# Fitting an antibody to the helices and strands of a glyoxalase-family enzyme

A protein surface that mixes greasy side chains, exposed backbone and charged groups makes competing demands on a binder. The nonpolar parts favor being covered, while any polar group that loses its water needs a new partner. The site considered here, on a bacterial enzyme of the catechol 2,3-dioxygenase-like lactoylglutathione lyase family, poses that problem across neighboring helices and strands.

The binder is an antibody Fv. Nothing here comes from a binding experiment: structures and outcomes alike are computed.

Target sequence: MAAIRYIVNDVGEAVSFYTTHLGFALEQQFGPAMAILTREDLTLWVAGPLASAYRAMPDGRQPAPGGWNRIVLEVRSDLAALVSALREKEVRFRNDIVEGPGGRQILCEDPSGNAIELFEAKQA

Starting design: VH: QVQLVQSGAEVKKPGASVKVSCKASGYSFLLGHMHWVRQAPGQGLEWMGYIHPLWGVTKYAQNFQDRVTMTRDTSISTAYMELSRLRSDDTAVYYCARPPEDPNPQDLDYWGQGTTVTVSS VL: DIVMSQSPSSLSASVGDRVTITCKSSQSYNPFFPIGITVAWYQQKPGKSPKLLIYWNSNLYSGVPDRFSGSGSGTDFTLTISSLQPEDFATYYCQQNNSRVTFGQGTKLEIK

This is the structural model for those sequences.
Amino acid sequence: MAAIRYIVNDVGEAVSFYTTHLGFALEQQFGPAMAILTREDLTLWVAGPLASAYRAMPDGRQPAPGGWNRIVLEVRSDLAALVSALREKEVRFRNDIVEGPGGRQILCEDPSGNAIELFEAKQA
Amino acid sequence: QVQLVQSGAEVKKPGASVKVSCKASGYSFLLGHMHWVRQAPGQGLEWMGYIHPLWGVTKYAQNFQDRVTMTRDTSISTAYMELSRLRSDDTAVYYCARPPEDPNPQDLDYWGQGTTVTVSS
Amino acid sequence: DIVMSQSPSSLSASVGDRVTITCKSSQSYNPFFPIGITVAWYQQKPGKSPKLLIYWNSNLYSGVPDRFSGSGSGTDFTLTISSLQPEDFATYYCQQNNSRVTFGQGTKLEIK
């Protein structure tokens, strides 16, 4: 089994965001330190300040949320309608919908600033 | 005020299907999962599955995986549960239920009034 | 699926008694994180929908009297009513809500 880990500022807030807005299920929560979230075959670990994954590197660099690596959630119909619904619920976005040869995509953020890509594939 | 109002009682024959509706009001229907739970007469609670109204993502209890379909119509804030190939032991009260938007409790604090489904020959 | 086994199936008690209801899960651990599940507790009165009492093992839901308390970890969980009141006549259910939800079979509490 493989998982992706996101560093988050608050585990409870992250759990609420991913379950409420992005359709993840809470698999297990380990107090304020971390939680395991699942959606279809995707496993996401959210780790907060009390988790060992948050500890500074030996050279002093501090793990932090953000960056450009992201999970990608496929949107099966009408990306624009989905984006409008999420904007109405005050979900933050980094950009507007981008058109490409494979389809359309946009980046939203969780409350800690981690990227999530919403992707609508072009139908054959 | 949060309300989950379910469709009325149903009487069905074995082999038929039933579709129960659950209309939500007083909160944002798109937020959080809608769960379905049933209770046979004199028995305990049995979870059937959930749907996320915004994404349409579903998860079903293993016992129901091949017979249940959960859908929703976001334009009227209504969730649906359809159970096919009914048997006499599907006679039960069927509830919709959902968690609050509060991040701490992820458990079911809002419940519909229940829909009695009777399956008899 | 995780099986939740409640005991006792029923019990009778007097007003003012301390009662304890136990719930055990069939598994407690993930191979990567061998720590326990989380459990909620519900009260259901005849003809009514269930009501949430306790979430996340031990947190009291809003509006629930403080005579109710929850505890436990790993595979063993308890609901305690410290001083039973006449309105506590009901059936009680434990629930785990990992990916697939499962309920215990229920405990019917009767007041003598």

Binder residues carry H: for the heavy chain or L: for the light chain, and target residues have no prefix. Numbering runs sequentially along each chain. Each variant is built on, and compared with, the running best, which at first is the starting design.

## L:p.Asn30Phe + L:p.Asn98His

L:Asn30, in CDR-L1, only grazes Ile36, while L:Asn98, in CDR-L3, rests against Glu27. Replacing both with rings is predicted to be neutral, and neither edit is kept.

L:Phe30 lies against Gln28. L:His98 contacts Glu27 and Gln28 and hydrogen-bonds to the Glu27 backbone. The added contacts may only repay the cost of stripping water from this polar strand.

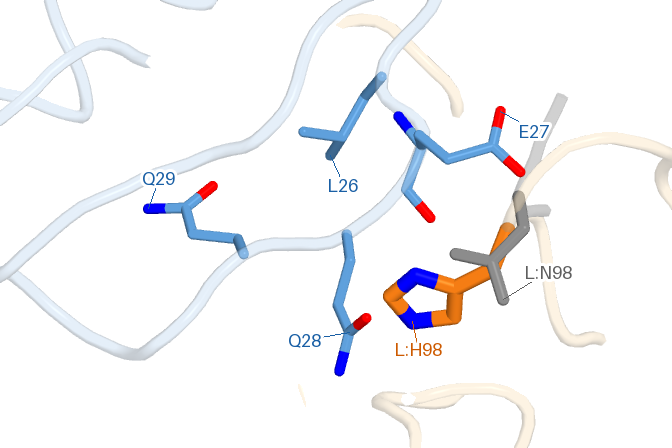
L:p.Asn98His beside Glu27 and Gln28, with the old side chain in gray, the new one in orange and target residues in blue. Here and below, any dashes link polar atoms that lie close in one sampled model; only those that persist from model to model count as bonds in the text.

## H:p.Leu54Val + L:p.Gly36Ile

H:Leu54, in CDR-H2, sits against the helical residues Leu82 and Leu86. L:Gly36, in CDR-L1, hydrogen-bonds through its backbone to Gln28. The pair of edits gives a predicted loss and is dropped.

The complex cannot be placed reliably. Valine may be too short to reach the helix, or isoleucine may restrict the light-chain loop in this setting.

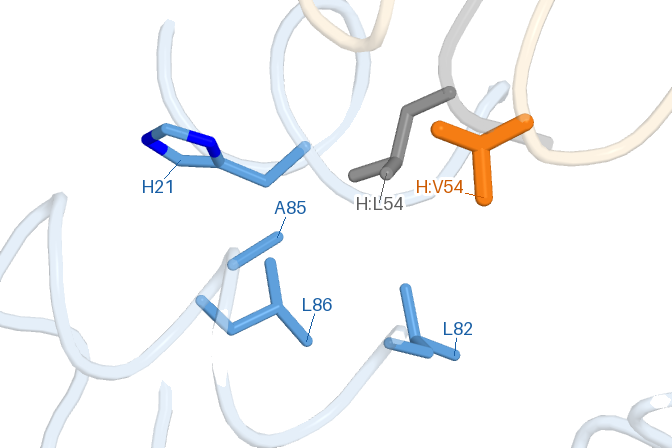
H:p.Leu54Val near His21, Leu82, Ala85 and Leu86.

## H:p.His33Val + L:p.Phe33Leu

H:His33, in CDR-H1, covers Gly23, and L:Phe33, in CDR-L1, nestles among Phe30, Met34 and Trp45. These edits are expected to hurt badly, so the running best stands.

No dependable binding geometry emerges. Both edits trade a flat ring for a branched aliphatic group, which plausibly fits less well over glycine or among aromatic neighbors.

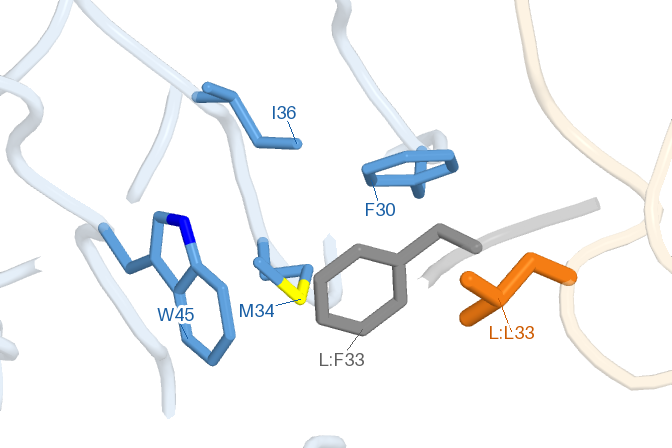
L:p.Phe33Leu laid onto the earlier design's pose, with Phe30, Met34, Ile36 and Trp45.

## H:p.Leu30His + H:p.Gly32Gln

In CDR-H1, H:Leu30 brushes Thr20 and Ala85, while H:Gly32 makes a backbone-to-backbone hydrogen bond with Thr20. The variant is predicted to be deleterious and is set aside.

Its placement is too uncertain to show new contacts. Backbone pairing needs a close approach, which a glutamine side chain could obstruct, although the histidine may also contribute.

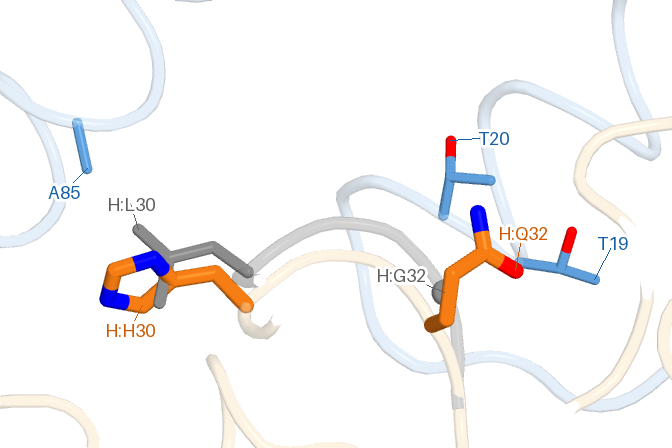
H:p.Leu30His + H:p.Gly32Gln near Thr19, Thr20 and Ala85.

## H:p.His33Gln + H:p.Trp55Val

H:His33 lies over Gly23. H:Trp55, in CDR-H2, fills a pocket formed by Leu22, Arg39, Leu73, Val75, Leu82 and Leu118, and hydrogen-bonds to the His21 backbone. A large predicted loss rules this variant out.

There is no trustworthy model of the complex. Valine lacks both the bulk and the ring NH of tryptophan, so an underfilled pocket is a likely cause, with H:Gln33 possibly adding to the damage.

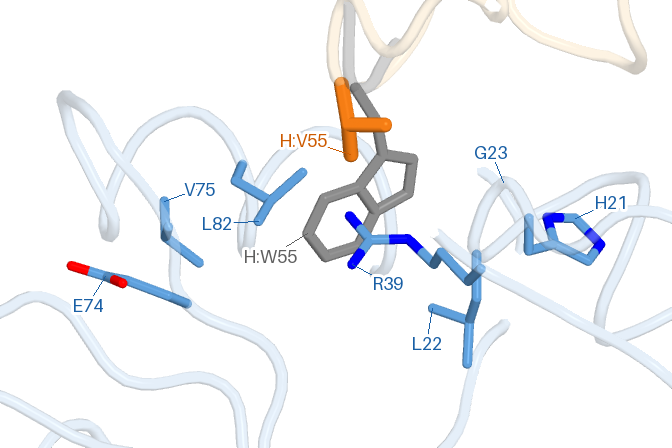
H:p.Trp55Val laid onto the earlier design's pose, with His21, Leu22, Arg39, Val75 and Leu82.

## H:p.His52Asn + H:p.Trp55Phe

H:His52, in CDR-H2, hydrogen-bonds to the backbone of Thr19 and Thr20 and touches Gly23, while H:Trp55 occupies its pocket. Changing both is predicted to be strongly deleterious, and the edits are discarded.

The binding mode is again unresolved. Phenylalanine is aromatic but cannot donate tryptophan's hydrogen bond, and asparagine has less reach than histidine. Either could loosen the loop's hold on the target backbone.

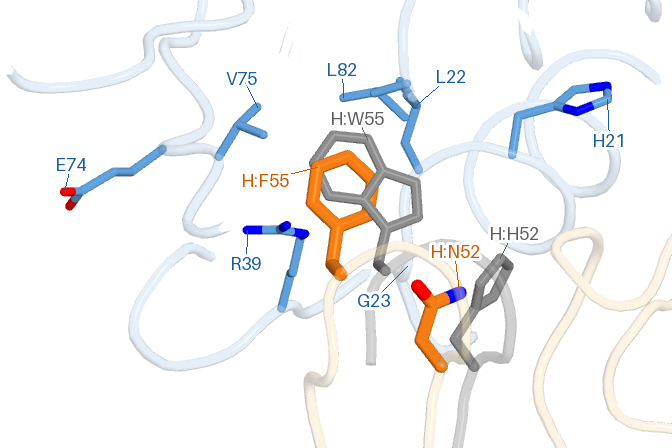
H:p.His52Asn + H:p.Trp55Phe near His21, Leu22, Gly23, Arg39 and Val75.

## L:p.Asn30Pro + L:p.Asn98His

L:Asn30 has only glancing contact with Ile36, and L:Asn98 leans on Glu27. This combination is expected to hurt and is not retained.

The model settles on no clear placement. Because the same histidine is part of a neutral variant with L:Phe30, suspicion falls on proline, whose constrained backbone may distort CDR-L1.

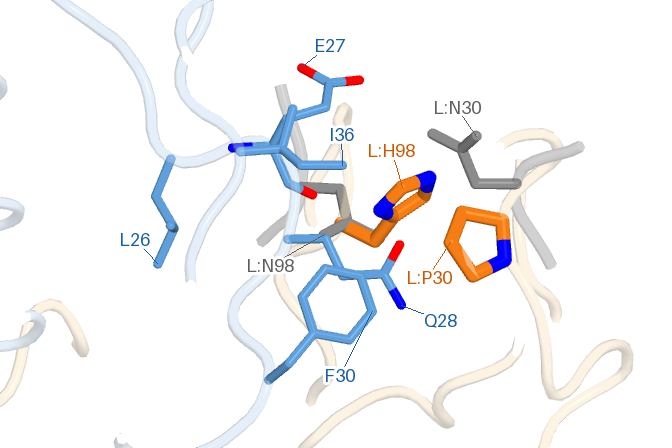
L:p.Asn30Pro + L:p.Asn98His near Glu27, Gln28, Phe30 and Ile36.

## H:p.Leu31Phe + L:p.Asn98Arg

H:Leu31, in CDR-H1, contacts Thr20 and Lys89, and L:Asn98 contacts Glu27. The result is a large predicted gain, and this variant becomes the running best.

H:Phe31 keeps the leucine's partners and adds His21 and Ala85. L:Arg98 hydrogen-bonds to the Glu27 backbone and lies along Gln28, while H:Tyr50 now meets Ala25. The ring probably fills the space between the helices more fully, and a positive charge should suit the neighborhood of Glu27. Neither edit can be credited alone.

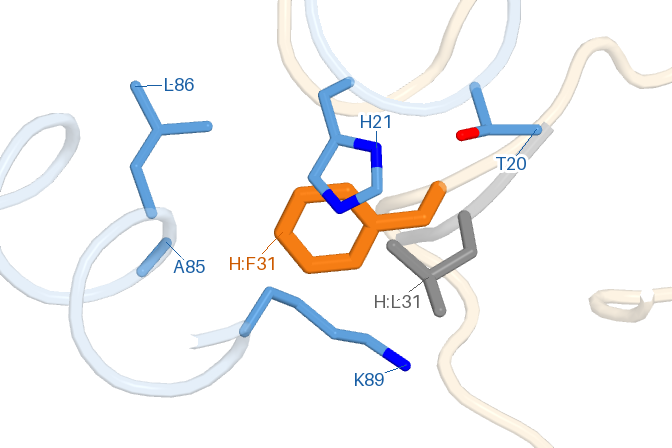
H:p.Leu31Phe with Thr20, His21, Ala85, Leu86 and Lys89.

## H:p.Pro103Leu + L:p.Gly36Ile

H:Pro103, in CDR-H3, rests on Ser16, and L:Gly36 now only skims Gln28. The edits are predicted to be beneficial, and both are carried forward.

L:Ile36 reaches Phe30, whereas H:Leu103 finds no lasting partner. H:Pro105 gains contact with Thr19, H:Gln106 loses its hydrogen bond to Thr19, and L:Ile35 gives up its bond to Gln28 and its contact with Phe30. The loops may simply settle better, though this exchange does not clearly explain the gain. Since isoleucine is accommodated here, H:Val54 looks the likelier cause of the earlier loss, albeit in a different background.

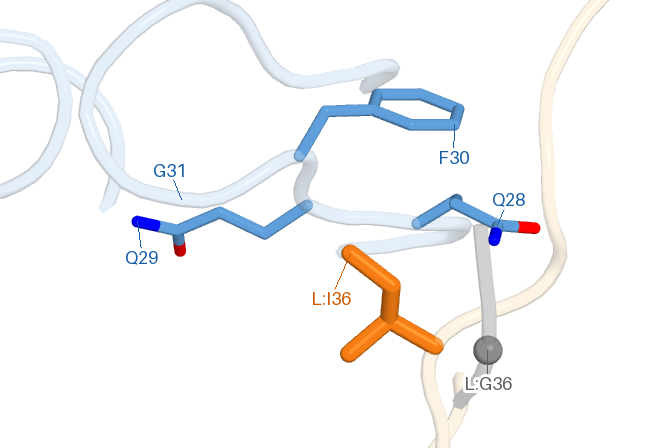
L:p.Gly36Ile beside Gln28, Gln29, Phe30 and Gly31.

## H:p.Ser28Asp + L:p.Phe33Tyr

H:Ser28, in CDR-H1, hydrogen-bonds to Lys89, and L:Phe33 now sits against Phe30, Ile36 and Trp45. Together the edits are expected to help, and they join the running best.

H:Asp28 forms a salt bridge with Lys89. L:Tyr33 keeps the ring's neighbors and adds Gln28, which also gains a hydrogen bond from L:Arg98. Each edit preserves existing partners while adding a charged or polar group, which may explain their joint benefit.

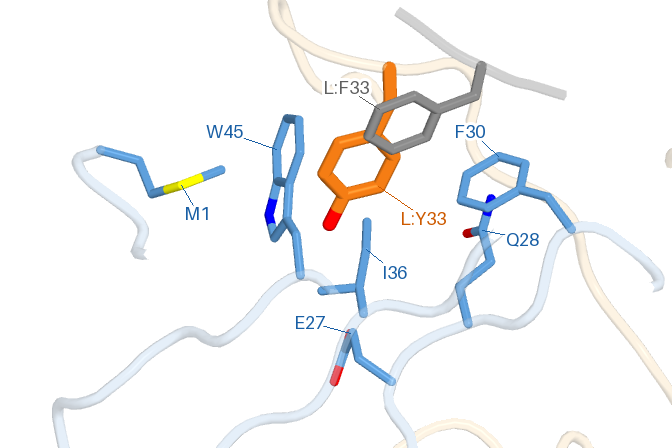
L:p.Phe33Tyr among Gln28, Phe30, Ile36 and Trp45.

## H:p.His33Gln + L:p.Ile35Phe

H:His33 now covers Thr19 as well as Gly23, while L:Ile35, in CDR-L1, scarcely reaches Gln28. The predicted loss is large, and the running best is unchanged.

H:Gln33 only brushes Phe24 and Ala25, and L:Phe35 has no stable contact. Other contacts shift, including a new salt bridge from H:Lys59 to Glu27. Every variant that replaces H:His33 fares very poorly, suggesting that its ring matters, although it is never edited alone.

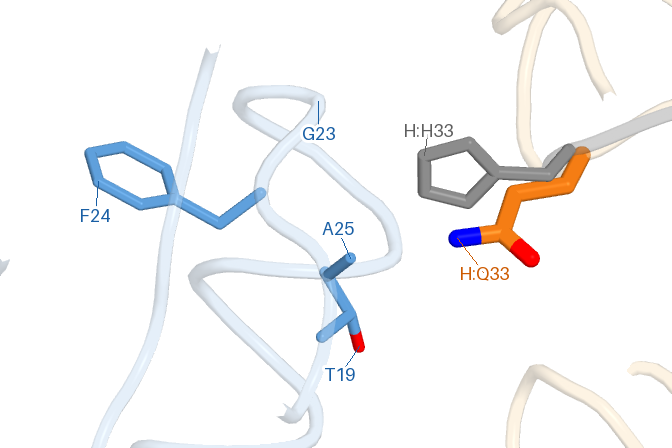
H:p.His33Gln near Thr19, Gly23, Phe24 and Ala25.

## H:p.Pro105Ile + L:p.Pro34Trp

H:Pro105, in CDR-H3, lies against Thr19 and Leu26. The backbone of L:Pro34, in CDR-L1, hydrogen-bonds to Gln28. Replacing these prolines is expected to hurt severely, so both stay.

H:Ile105 makes no persistent contact, and L:Trp34 merely grazes Gln28 and Phe30. H:Gln106 loses its bond to the Leu26 backbone, and L:Tyr33 parts from Gln28 and Trp45. The prolines may hold their loops in shapes that position these neighbors.

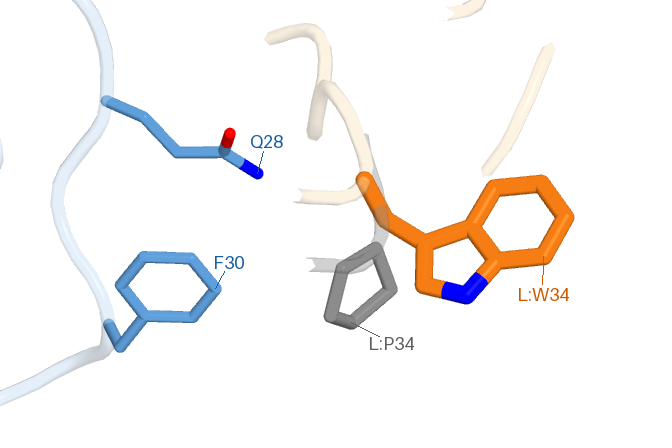
L:p.Pro34Trp beside Gln28 and Phe30.

## H:p.Val57Ile + L:p.Arg100Pro

H:Val57, in CDR-H2, touches Arg39 and Glu40, while L:Arg100, in CDR-L3, has no regular target partner. The predicted effect is neutral, and the edits are left behind.

H:Ile57 retains only Arg39, and L:Pro100 stays unengaged. Glu27 loses its packing with L:Arg98 and its hydrogen bond from L:Ser99. These parts of the interface appear to tolerate some rearrangement.

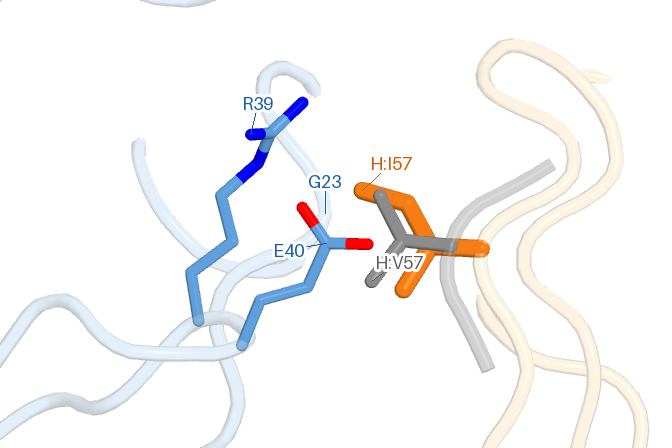
H:p.Val57Ile near Gly23, Arg39 and Glu40.

## H:p.His52Tyr + H:p.Gln106Met

Both original residues hydrogen-bond to target backbone: H:His52 at Thr19 and Thr20, and H:Gln106, in CDR-H3, at Leu26. The variant is predicted to be deleterious and is not adopted.

H:Tyr52 contacts Thr20, His21 and Gly23 and keeps the Thr20 bond, but loses the one to Thr19. H:Met106 rests on Ala25 without bonding to Leu26. The extra packing apparently fails to make up for the missing hydrogen bonds.

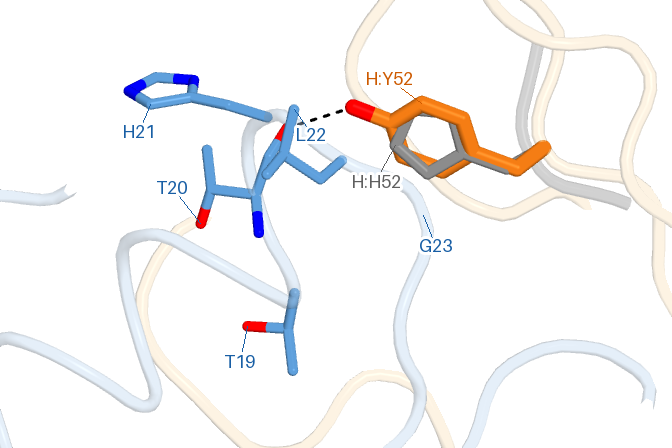
H:p.His52Tyr with Thr19, Thr20, His21 and Gly23.

## H:p.His52Gln + H:p.Pro105Leu

H:His52 bonds to the backbone of Thr19 and Thr20, and H:Pro105 spans Thr19 and Leu26. Editing them brings a predicted loss, leaving the running best in place.

H:Gln52 still touches Gly23 but makes neither bond. H:Leu105 keeps only Thr19, and H:Gln106 again releases the Leu26 backbone. Glutamine can donate hydrogen bonds, so their absence suggests that geometry matters here as much as polarity.

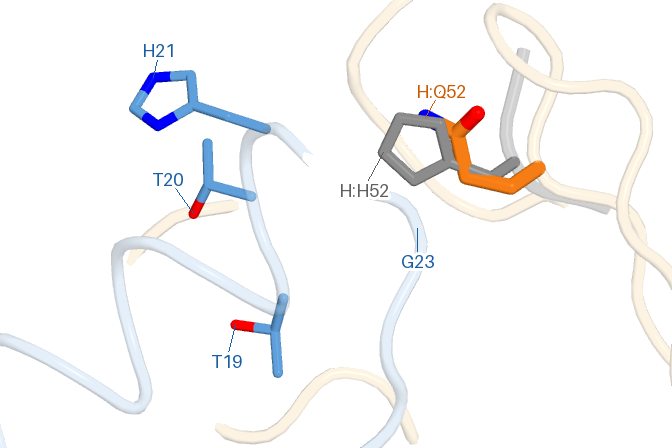
H:p.His52Gln with Thr19, Thr20, His21 and Gly23.

## H:p.Lys59His + L:p.Arg98Tyr

H:Lys59, in CDR-H2, lightly touches Thr38. L:Arg98 by now has a salt bridge with Glu27 and hydrogen bonds to the Glu27 backbone and to Gln28. This pair is predicted to be strongly deleterious and is rejected.

H:His59 has no consistent partner, and L:Tyr98 simply lies against Gln28. Contacts are also gained and lost elsewhere. Losing the arginine's charge and hydrogen bonds is the most plausible cause, though the edits are not separated.

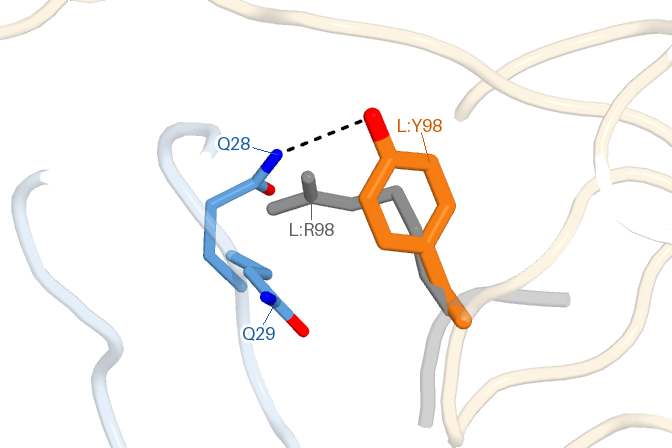
L:p.Arg98Tyr near Gln28 and Gln29, with the old binder laid onto the new pose.

## The overall best design

The best design carries H:p.Ser28Asp + H:p.Leu31Phe + H:p.Pro103Leu + L:p.Phe33Tyr + L:p.Gly36Ile + L:p.Asn98Arg. It shows a large predicted gain over the start, and its interface is modelled with confidence.

Final design: VH: QVQLVQSGAEVKKPGASVKVSCKASGYDFLFGHMHWVRQAPGQGLEWMGYIHPLWGVTKYAQNFQDRVTMTRDTSISTAYMELSRLRSDDTAVYYCARPPEDLNPQDLDYWGQGTTVTVSS VL: DIVMSQSPSSLSASVGDRVTITCKSSQSYNPFYPIIITVAWYQQKPGKSPKLLIYWNSNLYSGVPDRFSGSGSGTDFTLTISSLQPEDFATYYCQQNRSRVTFGQGTKLEIK

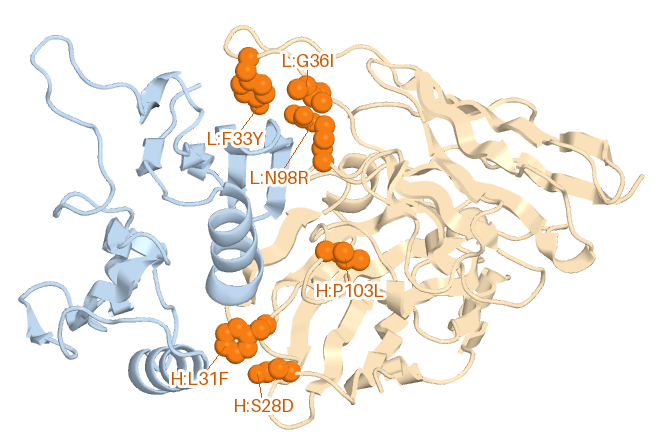
The whole final complex, with the target in pale blue, the binder in pale orange and side chains that differ from the start as orange spheres.

## What this target wants from a binder

Because the edits come in pairs, preferences at single positions are inferences. Around the helices, the predictions favor rings: H:Trp55 in the largely hydrophobic pocket, H:Phe31 between His21 and Lys89, H:His33 over Gly23, and H:His52 bonding to the backbone of Thr19 and Thr20. An acidic H:Asp28 complements Lys89.

Along the strands, they favor a positive hydrogen-bond donor, L:Arg98, at Glu27 and Gln28, with aromatic L:Tyr33 and aliphatic L:Ile36 around Phe30. H:Gln106 supplies a polar partner for the Leu26 backbone, and H:Pro105 and L:Pro34 probably maintain loop shape.

The predictions disfavor shrinking H:Trp55 or H:Leu54, replacing H:His33 or H:His52, crowding H:Gly32, removing the ring of L:Tyr33 or putting proline in place of L:Asn30. Added bulk tends to fare well where it extends an existing contact, and poorly where it costs a hydrogen bond to the target's backbone.